Mutating a minibinder against a PadR-like transcriptional regulator

The target was a PadR-like family transcriptional regulator from Actinomycetes, or possibly one domain of it.

Target sequence: MTGPLLDVLEVLLEHAGGREKPYGWVIMKAVGRSGPTVYGVLDRLEEWGWVTGTWEELSEDEGRPRRRCYEVTPTGRVRAEALLMQRNRPARGFTLFRSPVSDGAR

Its site combined a helical surface, including W25, M28, K29, P36, Y39 and D43, with strand residues W55 and R68 and the neighbouring loops.

Starting 89-residue minibinder: NKITKDEAYEISDYLYNEVLRIAEENGIKDRKLILAIHILALKRVLKHYNFVWPDMDYEEDEVTEEMVEEAKELIKKLGIDKIIEKLMQ

This is the structural model for those sequences.
């Protein structure tokens, strides 16, 4: 549960400030893991309320199948950032920049 | 007859989305059962293309043998086998 879950969270946090929500193909390619592994993680994250999946909105003229897109929820963002920090895996750009708050000579 | 890793990602994403959509339309809410259906459907397509994904078989407490048997039946009942056949052409 730990490795794949943390990998998916990092990817989702990297996209949290972006214009488009990643769909499954994007996430799988970014983490380099199989579809079943990634979807099992995403399902669990949705069950926890950390992630929400929504069906893409397409115009009626777009005939392609709709894709399920994912984003972290506000609760999920806080929880995922804390978990990644606890595991010594500060997310690469899970905010637009690393915490700007400095508390001195650290 | 071979596929690339990128094509396997595309197949997996397409299958998952279709399985999830069909499950929702038919009132199936058990996400572990939906995952089992997806795994079985994907394995058939990837076997056809001789593609191997090392972490395909998720054997934790989330997917039981009983769920696997039910998933096989649902693939037939819900027409998911037709989607599998289309992907193998």
């Amino acid at each position: 549960m730990t490795g794949p879950l943390l990998d998916v969270l990092e990817v989702l946090l990297e996209h949290a400030g972006g214009r488009e929500k990643p769909y499954g193909w994007v996430i799988m390619k970014a983490v380099g893991r199989s579809g079943p592994t990634v979807y099992g993680v995403l399902d669990r994250l949705e069950e926890w309320g950390w992630v929400t999946g929504t069906w893409e909105e397409l115009s009626e003229d777009e005939g392609r199948p709709r894709r399920r897109c994912y984003e972290v929820t506000p609760t999920g963002r806080v929880r995922a950032e804390a978990l990644l920090m606890q595991r010594n895996r500060p997310a690469r750009g899970f905010t637009l920049f690393r915490s700007p708050v400095s508390d001195g000579a650290r | 007859n071979k596929i690339t890793k990128d094509e396997a990602y595309e197949i997996s994403d397409y299958l998952y989305n279709e399985v999830l959509r069909i499950a929702e339309e038919n009132g199936i809410k058990d996400r572990k059962l939906i995952l089992a259906i997806h795994i079985l459907a994907l394995k058939r397509v990837l076997k056809h293309y001789n593609f191997v994904w090392p972490d395909m078989d998720y054997e934790e407490d989330e997917v039981t043998e009983e769920m696997v048997e039910e998933a096989k039946e649902l693939i037939k009942k819900l027409g998911i086998d037709k989607i599998i056949e289309k992907l193998m052409q």

The binder met this site with its first two helices and a loop. Nobody measured binding here, and all the structures and effects came from computational prediction. Each mutant was built on the best design so far, called the baseline, and compared with it.

1. If tested, binder K86->R should come out about level with the baseline. Neither side chain made steady contact with the target from this spot in helix 4, and the swap kept the positive charge. K86 stayed.

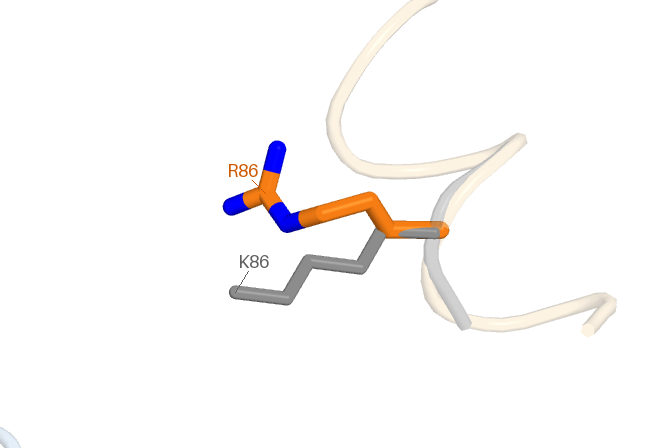
Binder K86->R is shown with the old side chain in gray and the new in orange, while target residues, blue in close-ups, are too distant to appear. Throughout, dashed lines are the polar contacts of just the one model drawn; some don't hold up in repeat predictions, and the text doesn't count them.

2. Binder D6->E was expected to leave binding much as it was. The helix 1 aspartate formed a salt bridge with target K29. The longer glutamate kept it and also rested against target W25 and K29, but the extra contact brought no clear benefit, so D6 stayed.

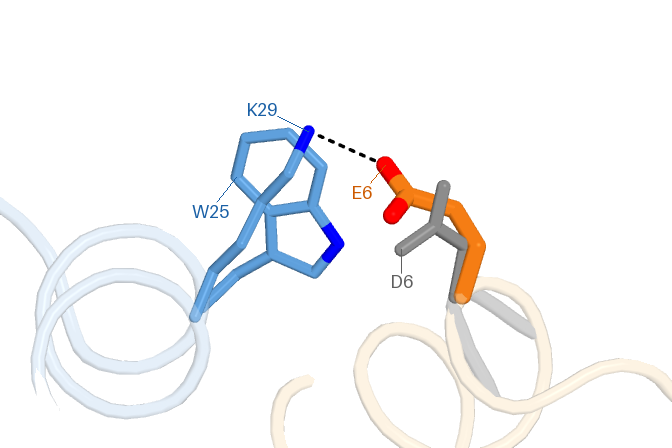
Binder D6->E is shown with target W25 and K29.

3. In the binder E69->K mutant, the predicted interaction was preserved. This helix 3 position had no lasting contact with the target before or after, which probably explains why even a charge reversal was tolerated. The baseline was unchanged.

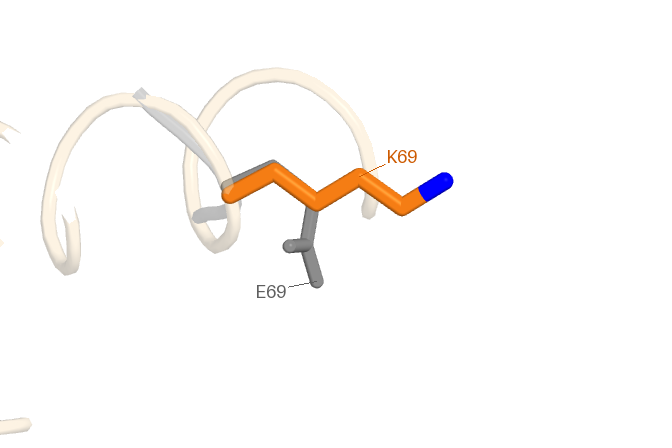
Binder E69->K is shown with no target residue in range.

4. Versus the baseline, binder L35->A was predicted to bind worse. The helix 2 leucine lay against target P36, whereas alanine made no steady contact. Binder D55 also lost a hydrogen bond to the backbone of target S34. Binder R31 was no longer near the like-charged target R68, but any relief apparently failed to cover these losses. L35 stayed.

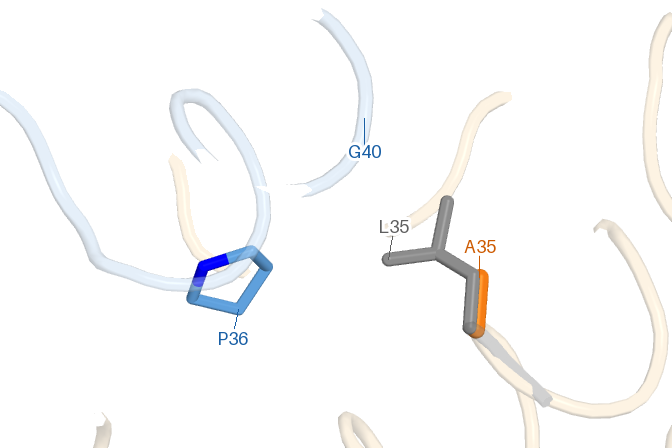
Binder L35->A is shown with target P36 and G40.

5. For binder I39->T, the computed verdict was stabilizing for binding. Both side chains sat against target P36 from helix 2, threonine being smaller and more polar but still beta-branched. Elsewhere, binder D6 gained a backbone hydrogen bond to target W25, and binder L35 reached target Y39. The smaller residue may have let the helices settle better against the site. T39 entered the baseline.

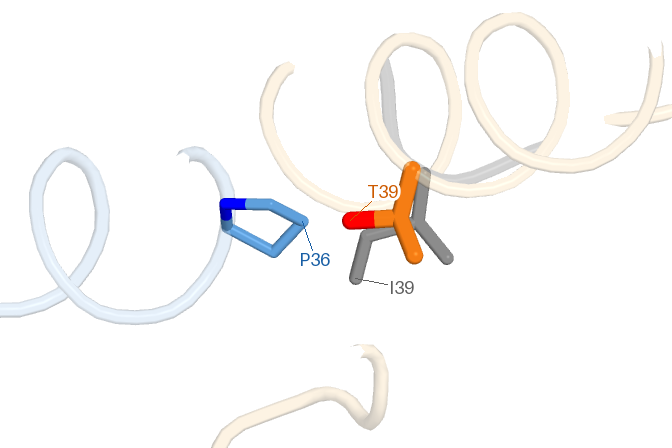
Binder I39->T is shown with target P36.

6. Binder D13->S, compared with the baseline, was predicted to enhance affinity. The helix 1 aspartate had touched target G24 and W25 and hydrogen-bonded to target Y39. Serine kept only the W25 contact, and the new backbone bond from binder D6 disappeared. Farther along, however, binder N17 gained contact with target R67 and a hydrogen bond to the backbone of target R68, while binder E24 settled against target W55. Burying a carboxylate is costly, so a small neutral residue may have suited this spot better. S13 was carried forward.

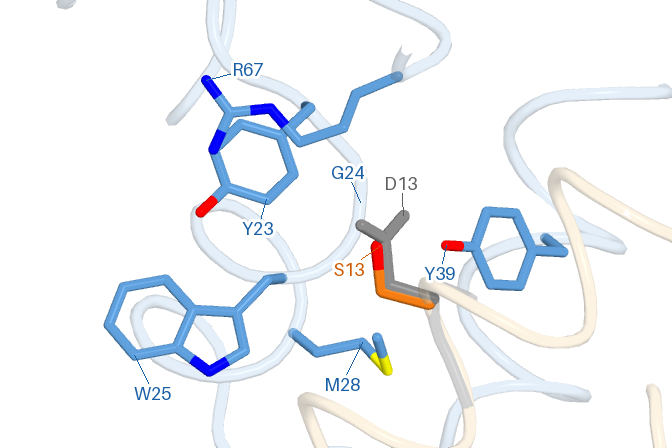
Binder D13->S is shown with target residues including G24, W25, Y39 and R67.

7. If tested, binder Y16->L should come out far behind the baseline. Leucine still met target Y39 from helix 1, as tyrosine had. Binder L20 and I34 now touched that ring too, and binder S13 gained a hydrogen bond to the backbone of target W25. But binder N17 and E24 stopped packing against target W55, and E24 lost its salt bridge to target R68. The large aromatic side chain probably held the helix in position for those strand contacts. Y16 stayed.

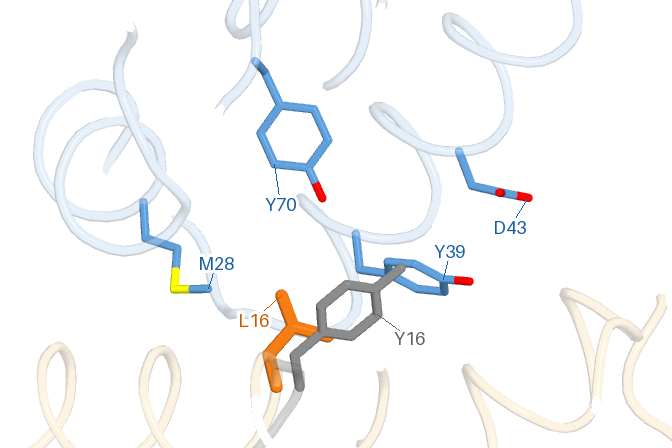
Binder Y16->L is shown with target M28, Y39, D43 and Y70.

8. Binder A36->V was expected to make little difference to binding. Although helix 2 lined the interface, neither residue at this position engaged the target steadily. The mutation was not kept.

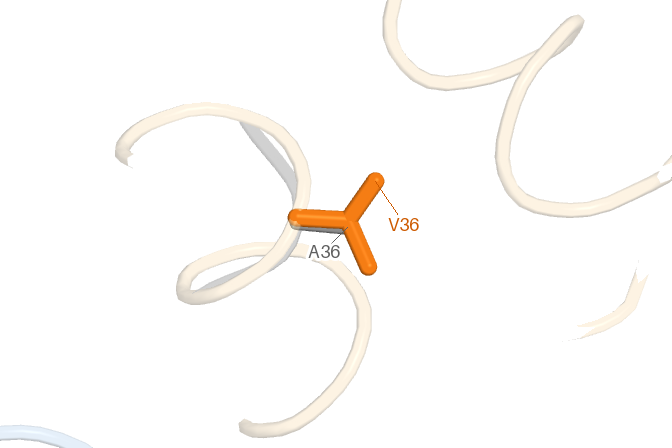
Binder A36->V is shown with no target residue near enough to draw.

9. In the binder Y9->S mutant, the modelled interaction was about as strong as before. The helix 1 tyrosine spanned target W25, M28 and K29, while serine reached only M28. Binder L35 picked up target D43, and binder H38 lost target G35. Despite its broad footprint, this ring seemed dispensable, though without a gain the baseline kept Y9.

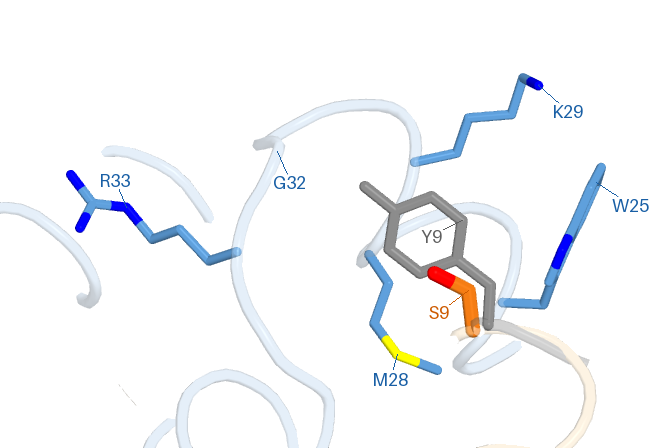
Binder Y9->S is shown with target residues including W25, M28 and K29.

10. Against the baseline, binder E24->R was predicted to bind less well. The helix 1 glutamate had packed against and hydrogen-bonded to target W55, and formed a salt bridge with target R68. Arginine lost all of these and put a positive charge beside R68, making repulsion a likely contributor. Binder N17 also let go of target R67 and R68, and binder R21 of target W55. New contacts from binder D6 and L35 did not compensate, so E24 stayed.

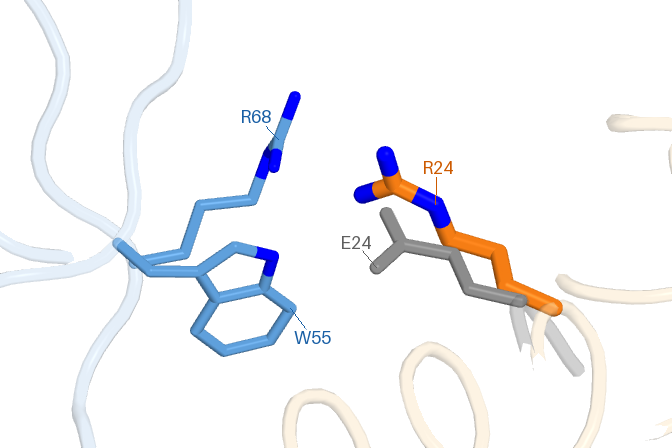
Binder E24->R is shown with target W55 and R68.

11. For binder D6->G, the computed verdict was neutral for binding. Glycine gave up the salt bridge to target K29 and only grazed target W25. Together with the glutamate result, this suggested that the charge pair contributed little. The baseline kept D6.

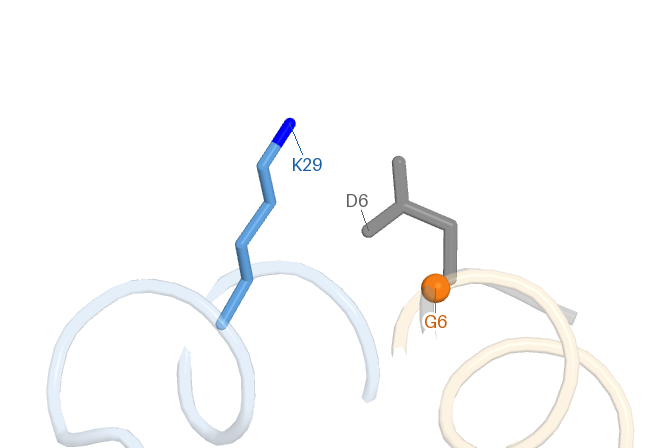
Binder D6->G is shown with target K29.

12. Binder Y14->F, compared with the baseline, was predicted to preserve affinity. Either ring leaned on target P65 from helix 1, so the hydroxyl appeared unimportant. Y14 stayed.

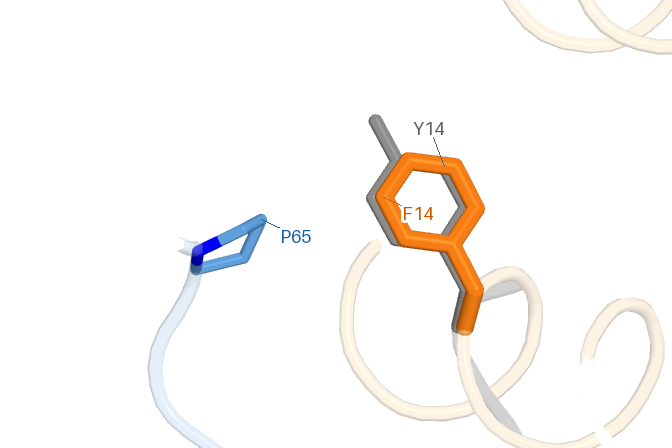
Binder Y14->F is shown with target P65.

13. If tested, binder T39->P should fall far behind the baseline. Proline still touched target P36, but binder N17 lost target R67 and R68, and binder E24 no longer packed against target W55. Binder S13 gained a hydrogen bond to target Y39, and binder L35 a contact with target D43. Proline lacks the amide hydrogen that helices use for backbone bonding, so it may have distorted helix 2 and shifted the wider interface. T39 stayed.

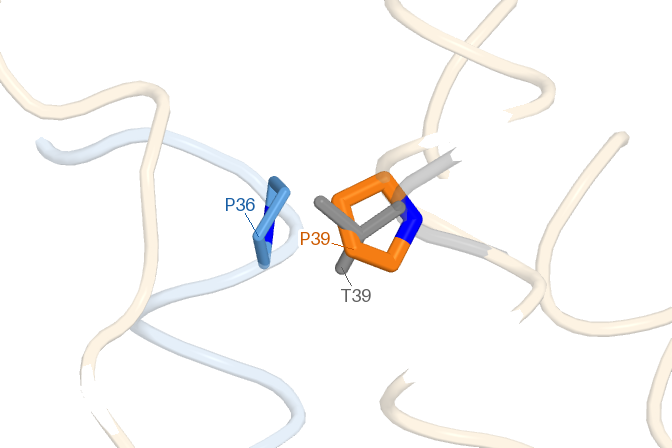
Binder T39->P is shown with target P36.

14. Binder Y16->D was expected to weaken binding greatly. Aspartate hardly reached target Y39, where tyrosine had nestled. Binder L20, E24 and L35 lost packing against target R68, W55 and G40, respectively, while binder S12 gained a hydrogen bond to the backbone of target G35. Since leucine had also fared badly, losing the ring was a likelier common cause than adding charge. Y16 was retained.

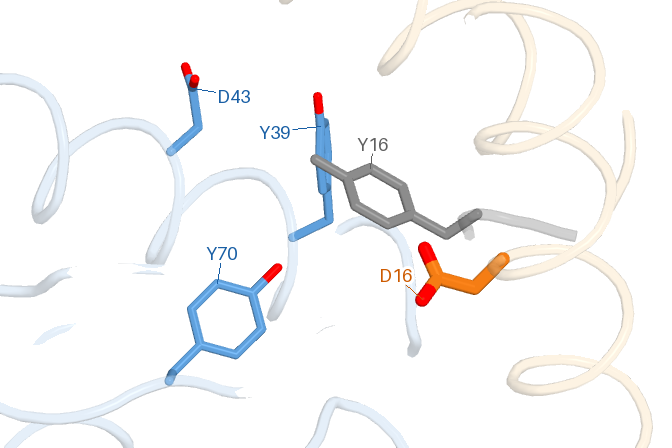
Binder Y16->D is shown with target Y39, D43 and Y70.

15. In the binder E59->D mutant, the predicted interaction held steady. The shorter loop residue kept the salt bridge to target R44 but lost a hydrogen bond to target T2 and contact with target T2 and P4. Those contacts apparently mattered little. E59 stayed.

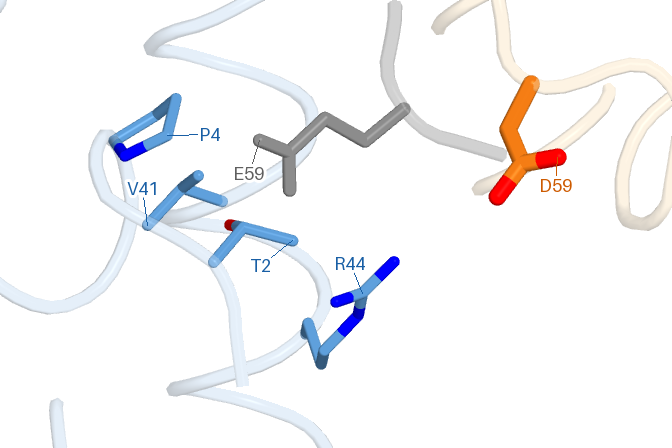
Binder E59->D is shown with target T2, P4, V41 and R44.

16. Versus the baseline, binder H38->Y was predicted to bind better. Both rings lay against target G35, P36 and Y39 from helix 2, and elsewhere binder Y9 lost target W25. The contacts alone did not explain the gain, though the larger ring may have covered this patch more fully. Y38 joined the baseline.

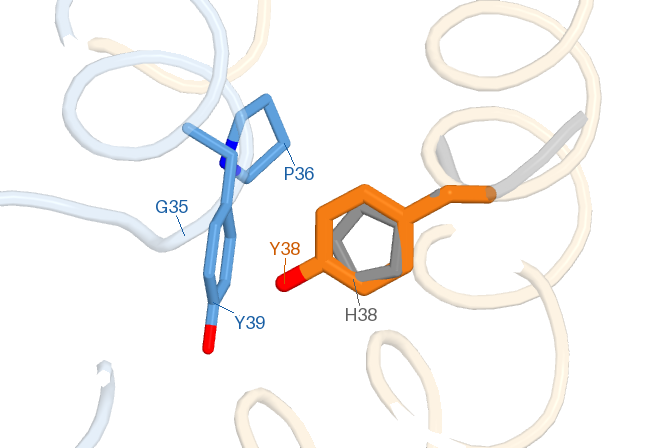
Binder H38->Y is shown with target G35, P36 and Y39.

17. For binder L42->F, the computed effect on binding was neutral. Both hydrophobic side chains met target P36 from helix 2, and the larger one found no additional partner. L42 stayed.

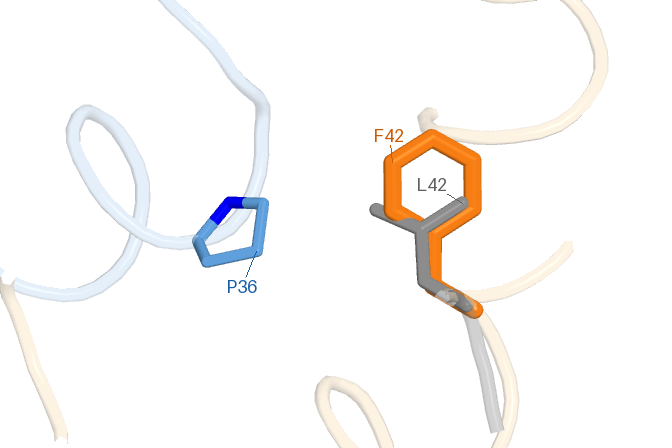
Binder L42->F is shown with target P36.

The best design carried I39->T, D13->S and H38->Y. It was predicted to bind far better than the starting binder, and its interface was modelled with confidence.

Final sequence: NKITKDEAYEISSYLYNEVLRIAEENGIKDRKLILAIYTLALKRVLKHYNFVWPDMDYEEDEVTEEMVEEAKELIKKLGIDKIIEKLMQ

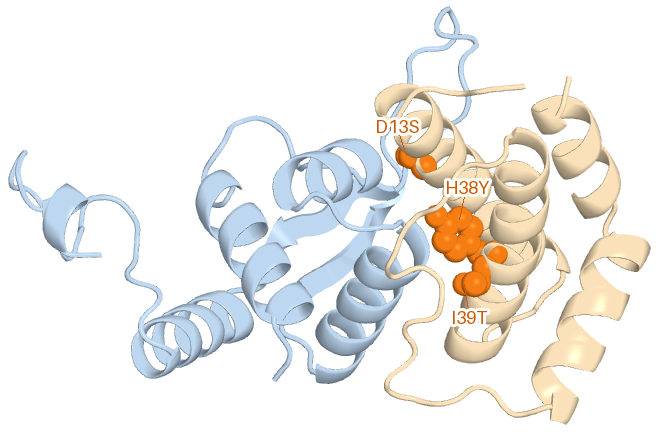
The final complex is shown with the target in pale blue, the binder in pale orange and the mutated side chains as orange spheres.

On binder helix 1, the predictions favored tyrosine at 16 against target Y39, a small neutral serine at 13 beside target W25, and glutamate at 24 facing target W55 and R68. On helix 2, they favored covering the target surface around P36 and Y39 with leucine at 35, tyrosine at 38 and a compact threonine at 39, while either leucine or phenylalanine served at 42. Binder N17, R31 and D55 supplied polar contacts but were never mutated, so their importance remained untested. Binder positions 6, 9, 14 and 59 tolerated the changes tried. The predictions argued against removing the ring at 16, trimming 35 to alanine, placing a positive charge at 24, or putting proline at 39 within the helix.